Student: The target is a transposase from Gluconacetobacter, possibly just one domain of it.

Its sequence is: MTPWRCWHELHASRGGLTEGLGAGMGKQKIFSRPVGLAVNEIDAWCRNQDLGPRQSRFVRHLVIVMDRAYLTIRAQQISEELRVFFS

The starting 90-residue minibinder is: RLSPKLRRLWERVLPVAFSELVPDLSENQKPTLKRGVERLIRAIEDLDEGDALDFLKEIVSTLKSGPAGRPVGREAREAVEELEEEFDDQ

Predicted structure:
């Protein structure tokens, strides 16, 4: 059962979306939001592990749920960081 | 469907696991973490109980050795040790 391992390995190579925000008073911040894990990357991981179709569907489902929770928490952390920076 | 005991173990493990994944988790982020835990538990309820227990043991084992590139905090280690004692009482 490898959904936890799958998430960690894909997370280590996760991309980011770089954004810039300005408050209009000379303050600007460049930051990076994590990009959600792509289903094709999860499926490729499962193929590299020689998982059958049942195990692959299971891994994909759980990794997506884990990643959604991670992204939600990170979005809140980033929002708080921006609030403090622009305060 | 998870037994009540196994469900309670999952509810104790997942907050620890997510706290080790996300840096600097604060108290005001815990409700979001709880919602993520609930979503994952619902997904796990589609597993048979043996698979769910094996997945739980994999998470606990990973927490003991530390996620890649990150040492496990003392509080997380203590929580995992407590949970493992409950496994052995099964």
């Amino acid at each position: 059962m490898t959904p936890w391992r799958c998430w960690h390995e894909l997370h280590a190579s996760r991309g980011g979306l770089t954004e810039g925000l300005g408050a209009g008073m000379g303050k600007q911040k460049i930051f990076s939001r994590p990009v959600g894990l792509a289903v094709n990357e999860i499926d490729a991981w499962c193929r590299n592990q020689d998982l059958g179709p049942r195990q692959s569907r299971f891994v994909r489902h759980l990794v997506i749920v884990m990643d959604r929770a991670y992204l939600t928490i990170r979005a809140q952390q980033i929002s708080e960081e921006l609030r403090v920076f622009f305060s | 469907r998870l037994s009540p005991k196994l469900r309670r173990l999952w509810e104790r493990v997942l907050p620890v696991a997510f706290s080790e994944l996300v840096p600097d988790l604060s108290e005001n982020q815990k409700p979001t973490l709880k919602r993520g835990v609930e979503r994952l538990i619902r997904a796990i309820e589609d597993l048979d109980e043996g698979d769910a227990l094996d997945f739980l043991k994999e998470i606990v084992s990973t927490l003991k050795s530390g996620p890649a590139g990150r040492p496990v905090g003392r509080e997380a280690r203590e929580a995992v040790e407590e949970l493992e004692e409950e496994f052995d009482d099964q």

What is the site like?

Tutor: It is mostly helical, combining target residues between M1 and H11 with others between F58 and E80. The starting binder has no reliable placement on it. However plausible they sound, all the structures and binding effects here are computed, not measured.

Student: Does the first round's edit, L47I, tend to improve or spoil binding?

Tutor: It seems to do neither in the predictions, so the starting design remains the current lead. Binder loop residue I47 lies against target F58, but this hydrophobic contact brings no clear advantage.

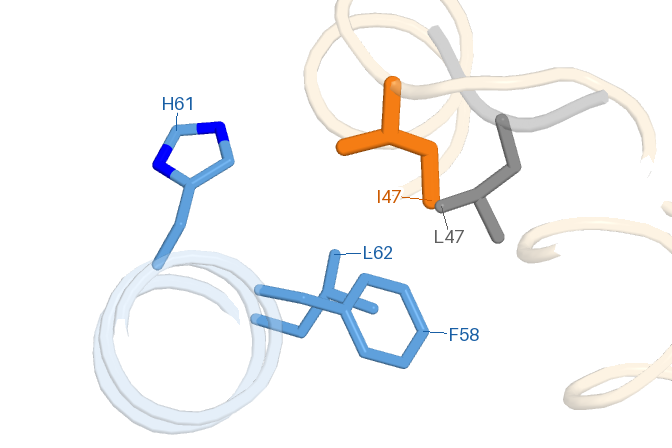
L47I near target F58, H61 and L62, with the old side chain gray, the new one orange and target residues blue. Each close-up shows one of several predicted models, with close polar atoms joined by dashes; some don't hold up in repeat predictions, and the text doesn't count them.

Student: Does L33F/F55I/P67A disrupt association with the target?

Tutor: Yes, predicted association suffers, and the edits are dropped. They alter binder helices 2 and 3, but neither design docks convincingly, so contacts cannot explain the loss.

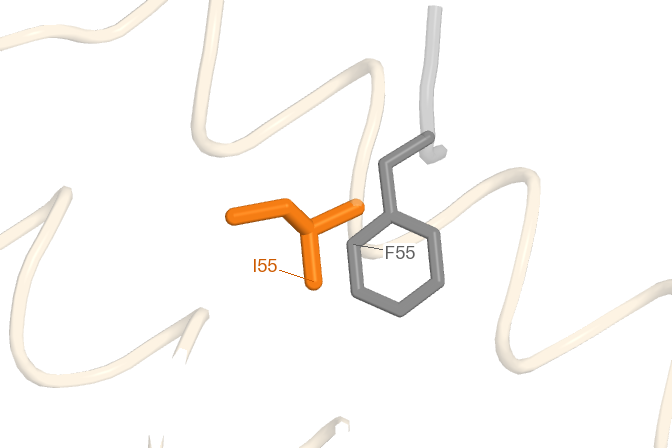
F55I, with the old binder laid onto the new pose and no target residue near enough to draw.

Student: Is L21N/L40I/P67A deleterious to binding?

Tutor: No, it is predicted to be advantageous and becomes the current lead. The binder now has a definite placement: N21 in helix 1 meets target W7 and H11, I40 in helix 2 meets the hydrophobic target residues V65 and M66, and A67 in helix 3 grazes target H8. No single edit can take the credit.

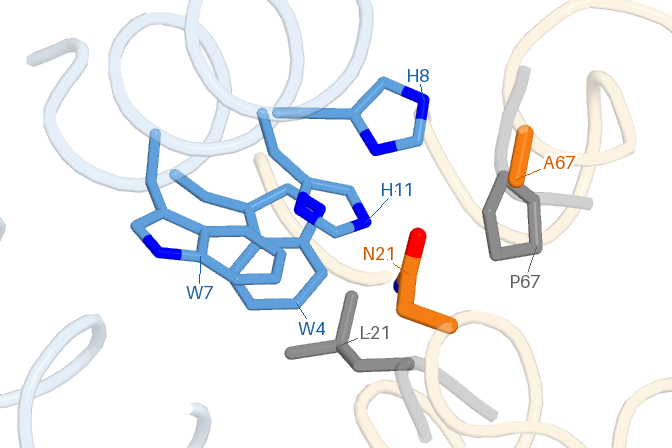
L21N/P67A near target W4, W7, H8 and H11.

Student: Tell me what F18A does to affinity.

Tutor: It leaves predicted affinity about unchanged and is not kept. In helix 1, alanine gives up the ring's contacts with target W4, W7, M66, A69 and Y70. A new hydrogen bond from binder N21 to target H8 may partly compensate.

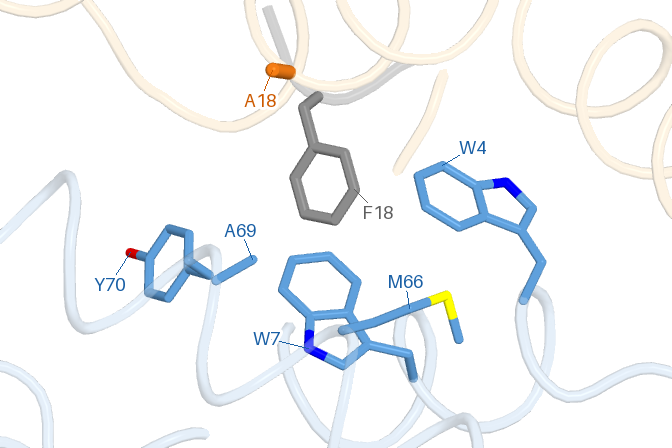
F18A near target W4, W7, M66, A69 and Y70.

Student: Does F18K/E58F/I59F improve or spoil binding?

Tutor: It spoils modelled binding badly, and the binder loses its placement. Lysine puts a charge where F18 meets a hydrophobic patch, while the new rings in helix 3 may crowd target T2 and W4, the partners of binder E58 and I59. Any of these could be responsible.

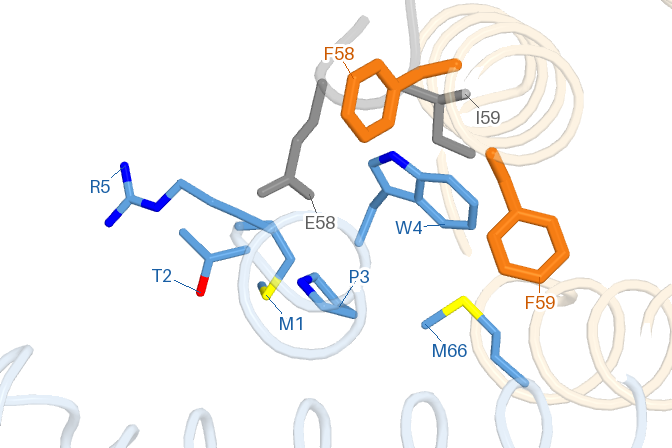
E58F/I59F laid onto the earlier pose, near target M1, T2, P3, W4, R5 and M66.

Student: Does T32Y/A68Y disrupt association?

Tutor: No, predicted association is essentially unaffected, and the current lead stays. In helix 2, Y32 still touches target T72 and Q76 but loses threonine's I73 contact and hydrogen bond to Q76. Binder N28 and Q29 also let go of Q76. In apparent exchange, loop residue Y68 reaches target R5 and H8, and binder N21 hydrogen-bonds to H8.

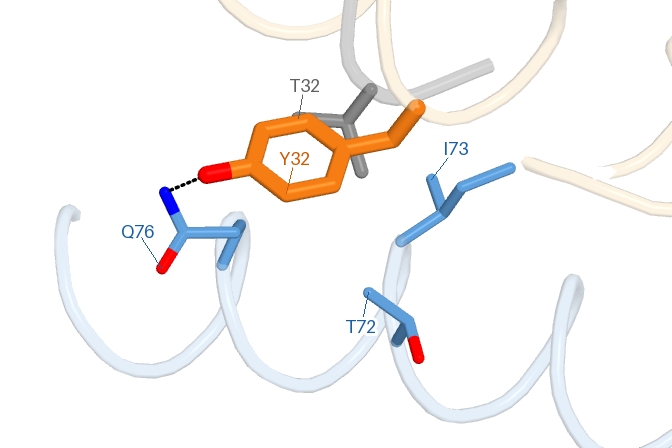
T32Y near target T72, I73 and Q76.

Student: Is N28P/I40L/A43V/I59V deleterious?

Tutor: Yes, it is predicted to be, and the docking becomes uncertain. Proline removes the side chain with which N28 hydrogen-bonds to target E80. The other edits reshape hydrophobic side chains facing target V65 and M66, H61 and L62, and W4, respectively. Their effects cannot be separated.

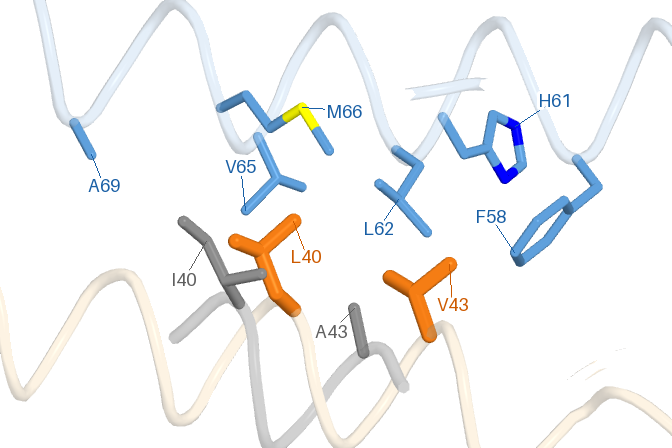
I40L/A43V near target F58, H61, L62, V65, M66 and A69.

Student: Tell me what N28Y/Q29V/L47V/E58D does to affinity.

Tutor: Expected affinity stays about level, so the edits are left behind. Binder Y28 and V29 lose side-chain hydrogen bonds to target E80, V29 also loses one to Q77, and binder F18 leaves target W4 and W7. Binder V47 still meets target F58. New hydrogen bonds may restore the balance, joining binder D58, N21 and D24 to target T2, H8 and Q77, respectively.

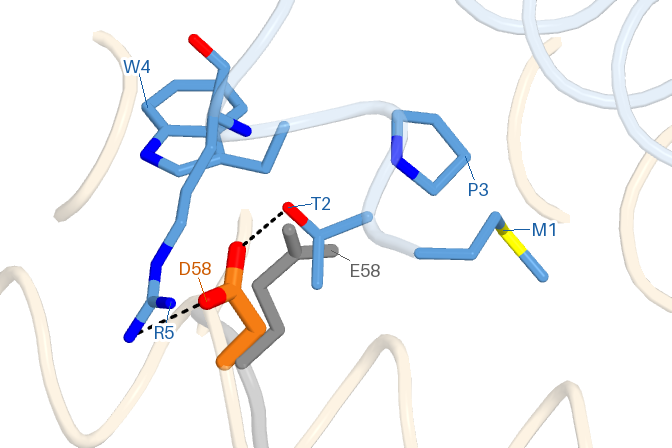
E58D near target M1, T2, P3, W4 and R5.

Student: Does T32S/I40M/E58R tend to improve or spoil binding?

Tutor: It spoils predicted binding severely, leaving no trustworthy placement. Serine lacks threonine's methyl group beside target T72 and I73, methionine is floppier than isoleucine against target V65 and M66, and arginine reverses the charge beside target T2. Each is a possible cause.

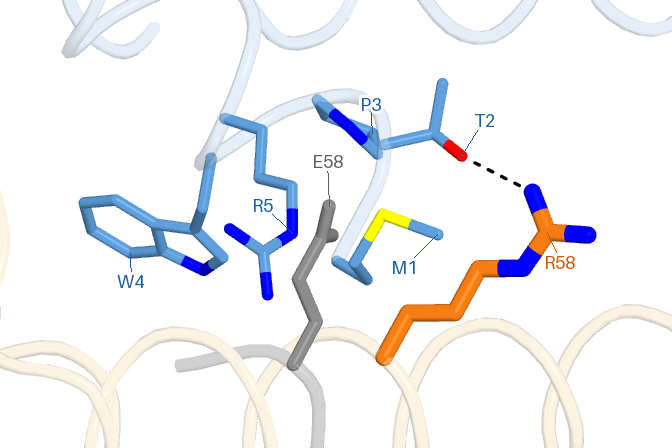
E58R near target M1, T2, P3, W4 and R5.

Student: Does F18L/N21Y/V22W/A67H disrupt association?

Tutor: Yes, modelled association is disrupted and the pose becomes unreliable. Since F18 tolerates even alanine, I would sooner suspect the larger rings at binder positions 21, 22 and 67, which may crowd target W7, H11, Y70 or H8.

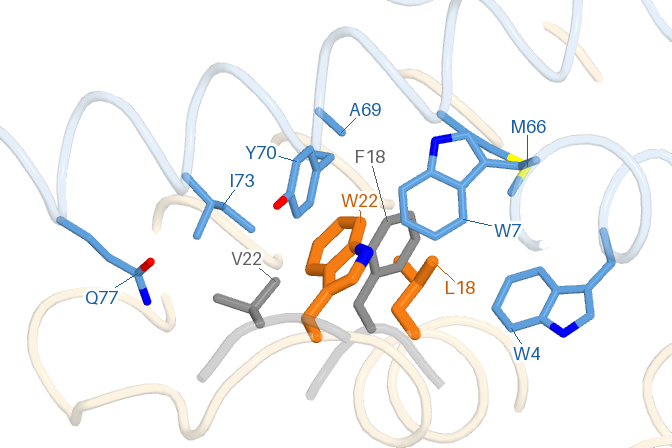
V22W/F18L near target W4, W7, M66, A69, Y70, I73 and Q77.

Student: Is V22L deleterious?

Tutor: No, it is computed to be advantageous and joins the current lead. Valine in this binder loop touches only target Y70, whereas leucine also reaches I73 and R74, probably because its longer side chain covers more nonpolar surface. Binder P23 now rests against target R74 and Q77, and binder N21 hydrogen-bonds to target H8.

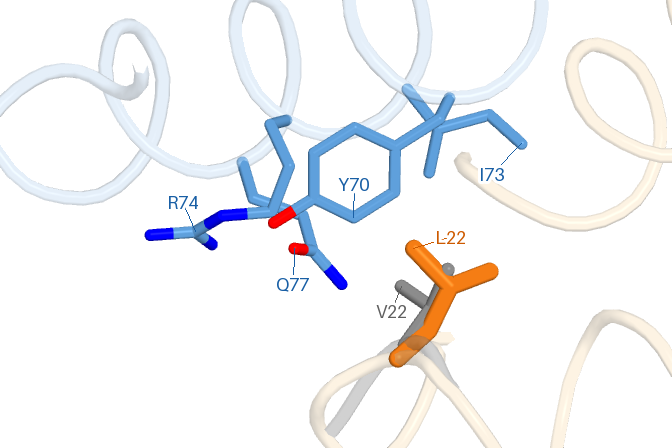
V22L near target Y70, I73, R74 and Q77.

Student: What does N21Q/D24R do to affinity?

Tutor: It raises predicted affinity, and both edits carry forward. Binder Q21 stays against target W7 and H11 but loses the hydrogen bond to H8, while loop position 24 only brushes target Q77 before and after. These contacts do not explain the gain.

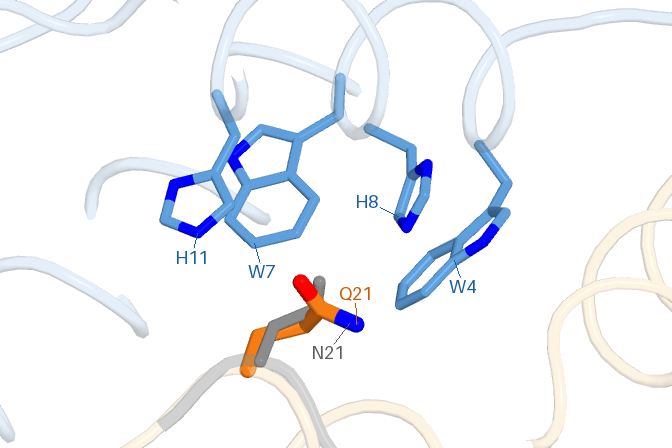
N21Q near target W4, W7, H8 and H11.

Student: Does G36L improve or spoil binding?

Tutor: It greatly spoils predicted binding. Glycine in helix 2 just skims target A69, whereas leucine presses against A69, T72 and I73. Despite the added contacts, its bulk probably keeps the helices from sitting close together.

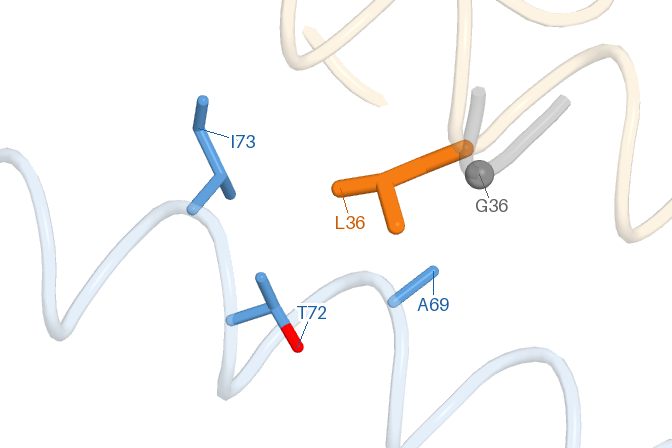
G36L near target A69, T72 and I73.

Student: Does A17P/P23H/D54Q disrupt association?

Tutor: Yes, severely in the predictions, with no dependable pose remaining. Proline may distort helix 1 where A17 meets target W4, and histidine may upset the fit P23 has against target R74 and Q77, including its backbone hydrogen bond to Q77. Binder D54 has no lasting contact to lose.

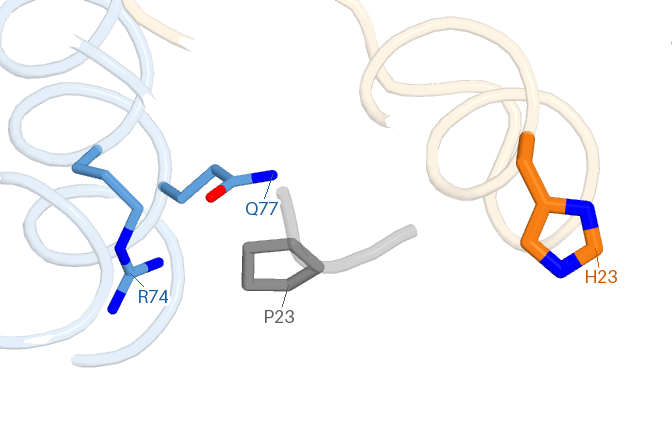
P23H laid onto the earlier pose, near target R74 and Q77.

Student: Is A17G/Q21N deleterious?

Tutor: Yes, it is predicted to be highly deleterious. Without alanine's methyl group, binder position 17 nearly loses target W4, although binder E58 gains contact there. Glycine may also loosen helix 1. Binder N21 still meets target W7 and H11, but that reversal could contribute too.

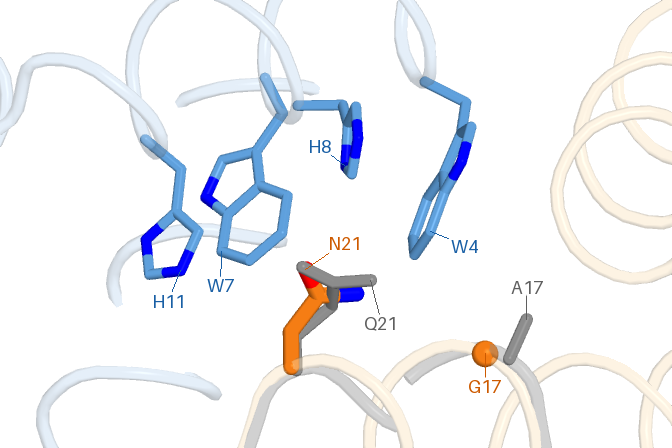
Q21N/A17G near target W4, W7, H8 and H11.

Student: Tell me what A17G/E75K does to affinity.

Tutor: It lowers expected affinity. Again G17 scarcely reaches target W4, while position 75 in binder helix 4 has no regular target contact either way. A17G is the common suspect in these two rounds, though neither tests it alone.

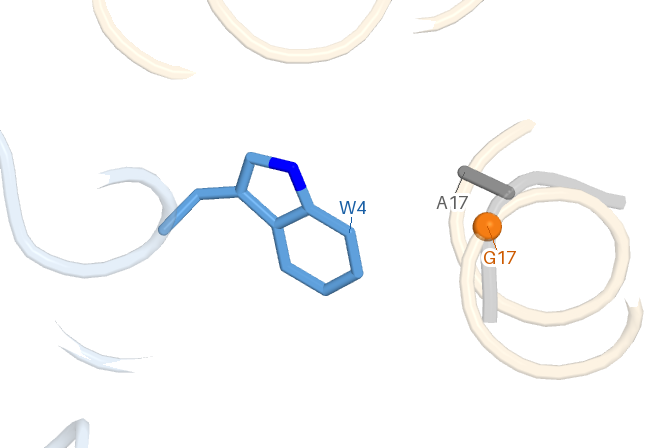
A17G near target W4.

Student: Does L9Q/E20L/R24P/F55L tend to improve or spoil binding?

Tutor: It improves predicted binding and becomes the current lead. Positions 9 and 20 in helix 1 make no persistent target contact, and position 24 still only brushes target Q77. In helix 3, L55 keeps target P3 but gives up phenylalanine's contacts with W4, L62 and M66. The contacts leave this gain unexplained.

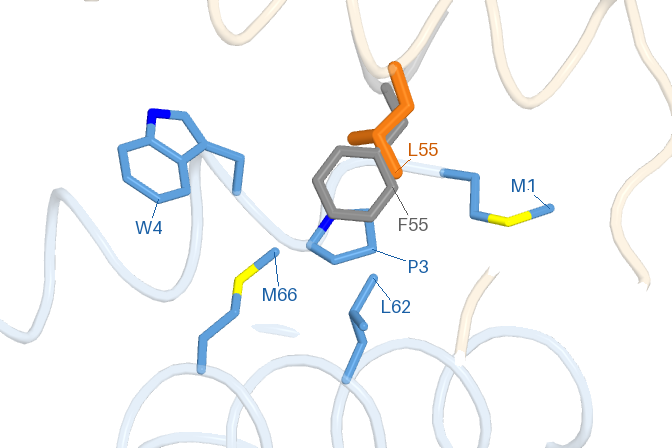
F55L near target M1, P3, W4, L62 and M66.

Student: Which design is best overall?

Tutor: That last one, carrying L9Q/E20L/L21Q/V22L/D24P/L40I/F55L/P67A relative to the start. It is predicted to bind far better, with a confidently modelled interface.

Its sequence is: RLSPKLRRQWERVLPVAFSLQLPPLSENQKPTLKRGVERIIRAIEDLDEGDALDLLKEIVSTLKSGAAGRPVGREAREAVEELEEEFDDQ

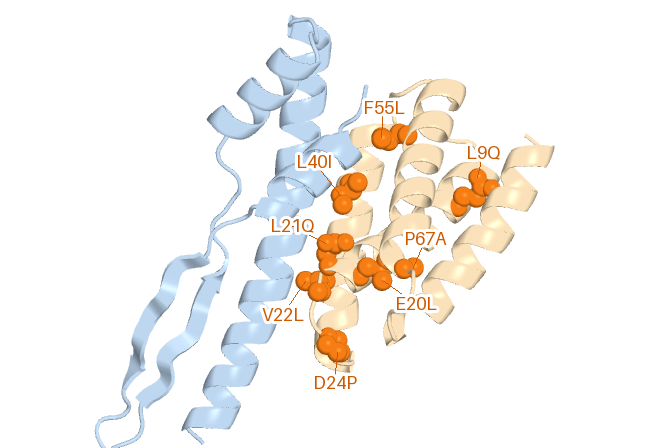
The final complex, with the target pale blue, the binder pale orange and side chains differing from the start as orange spheres.

Student: So what does this target want from a binder?

Tutor: The predictions favor close hydrophobic packing with polar edges. Binder A17, F18, I59 and T62 gather around target W4, although F18 can become alanine with little change. Binder I40, I44 and L47 cover target M66, L62 and F58. The best-supported single choice is leucine at binder position 22, against target Y70, I73 and R74, with proline beside it at 23.

At the edges, the favored design has hydrogen-bonding residues: binder Q21 by target W7 and H11, and binder N28, Q29 and T32 around target Q76, Q77 and E80.

The predictions also favor keeping glycine at binder position 36 and avoiding bulk there. Less certainly, because those edits come in groups, they argue against glycine or proline at 17, a charge at 18, and large rings at 22 or 59.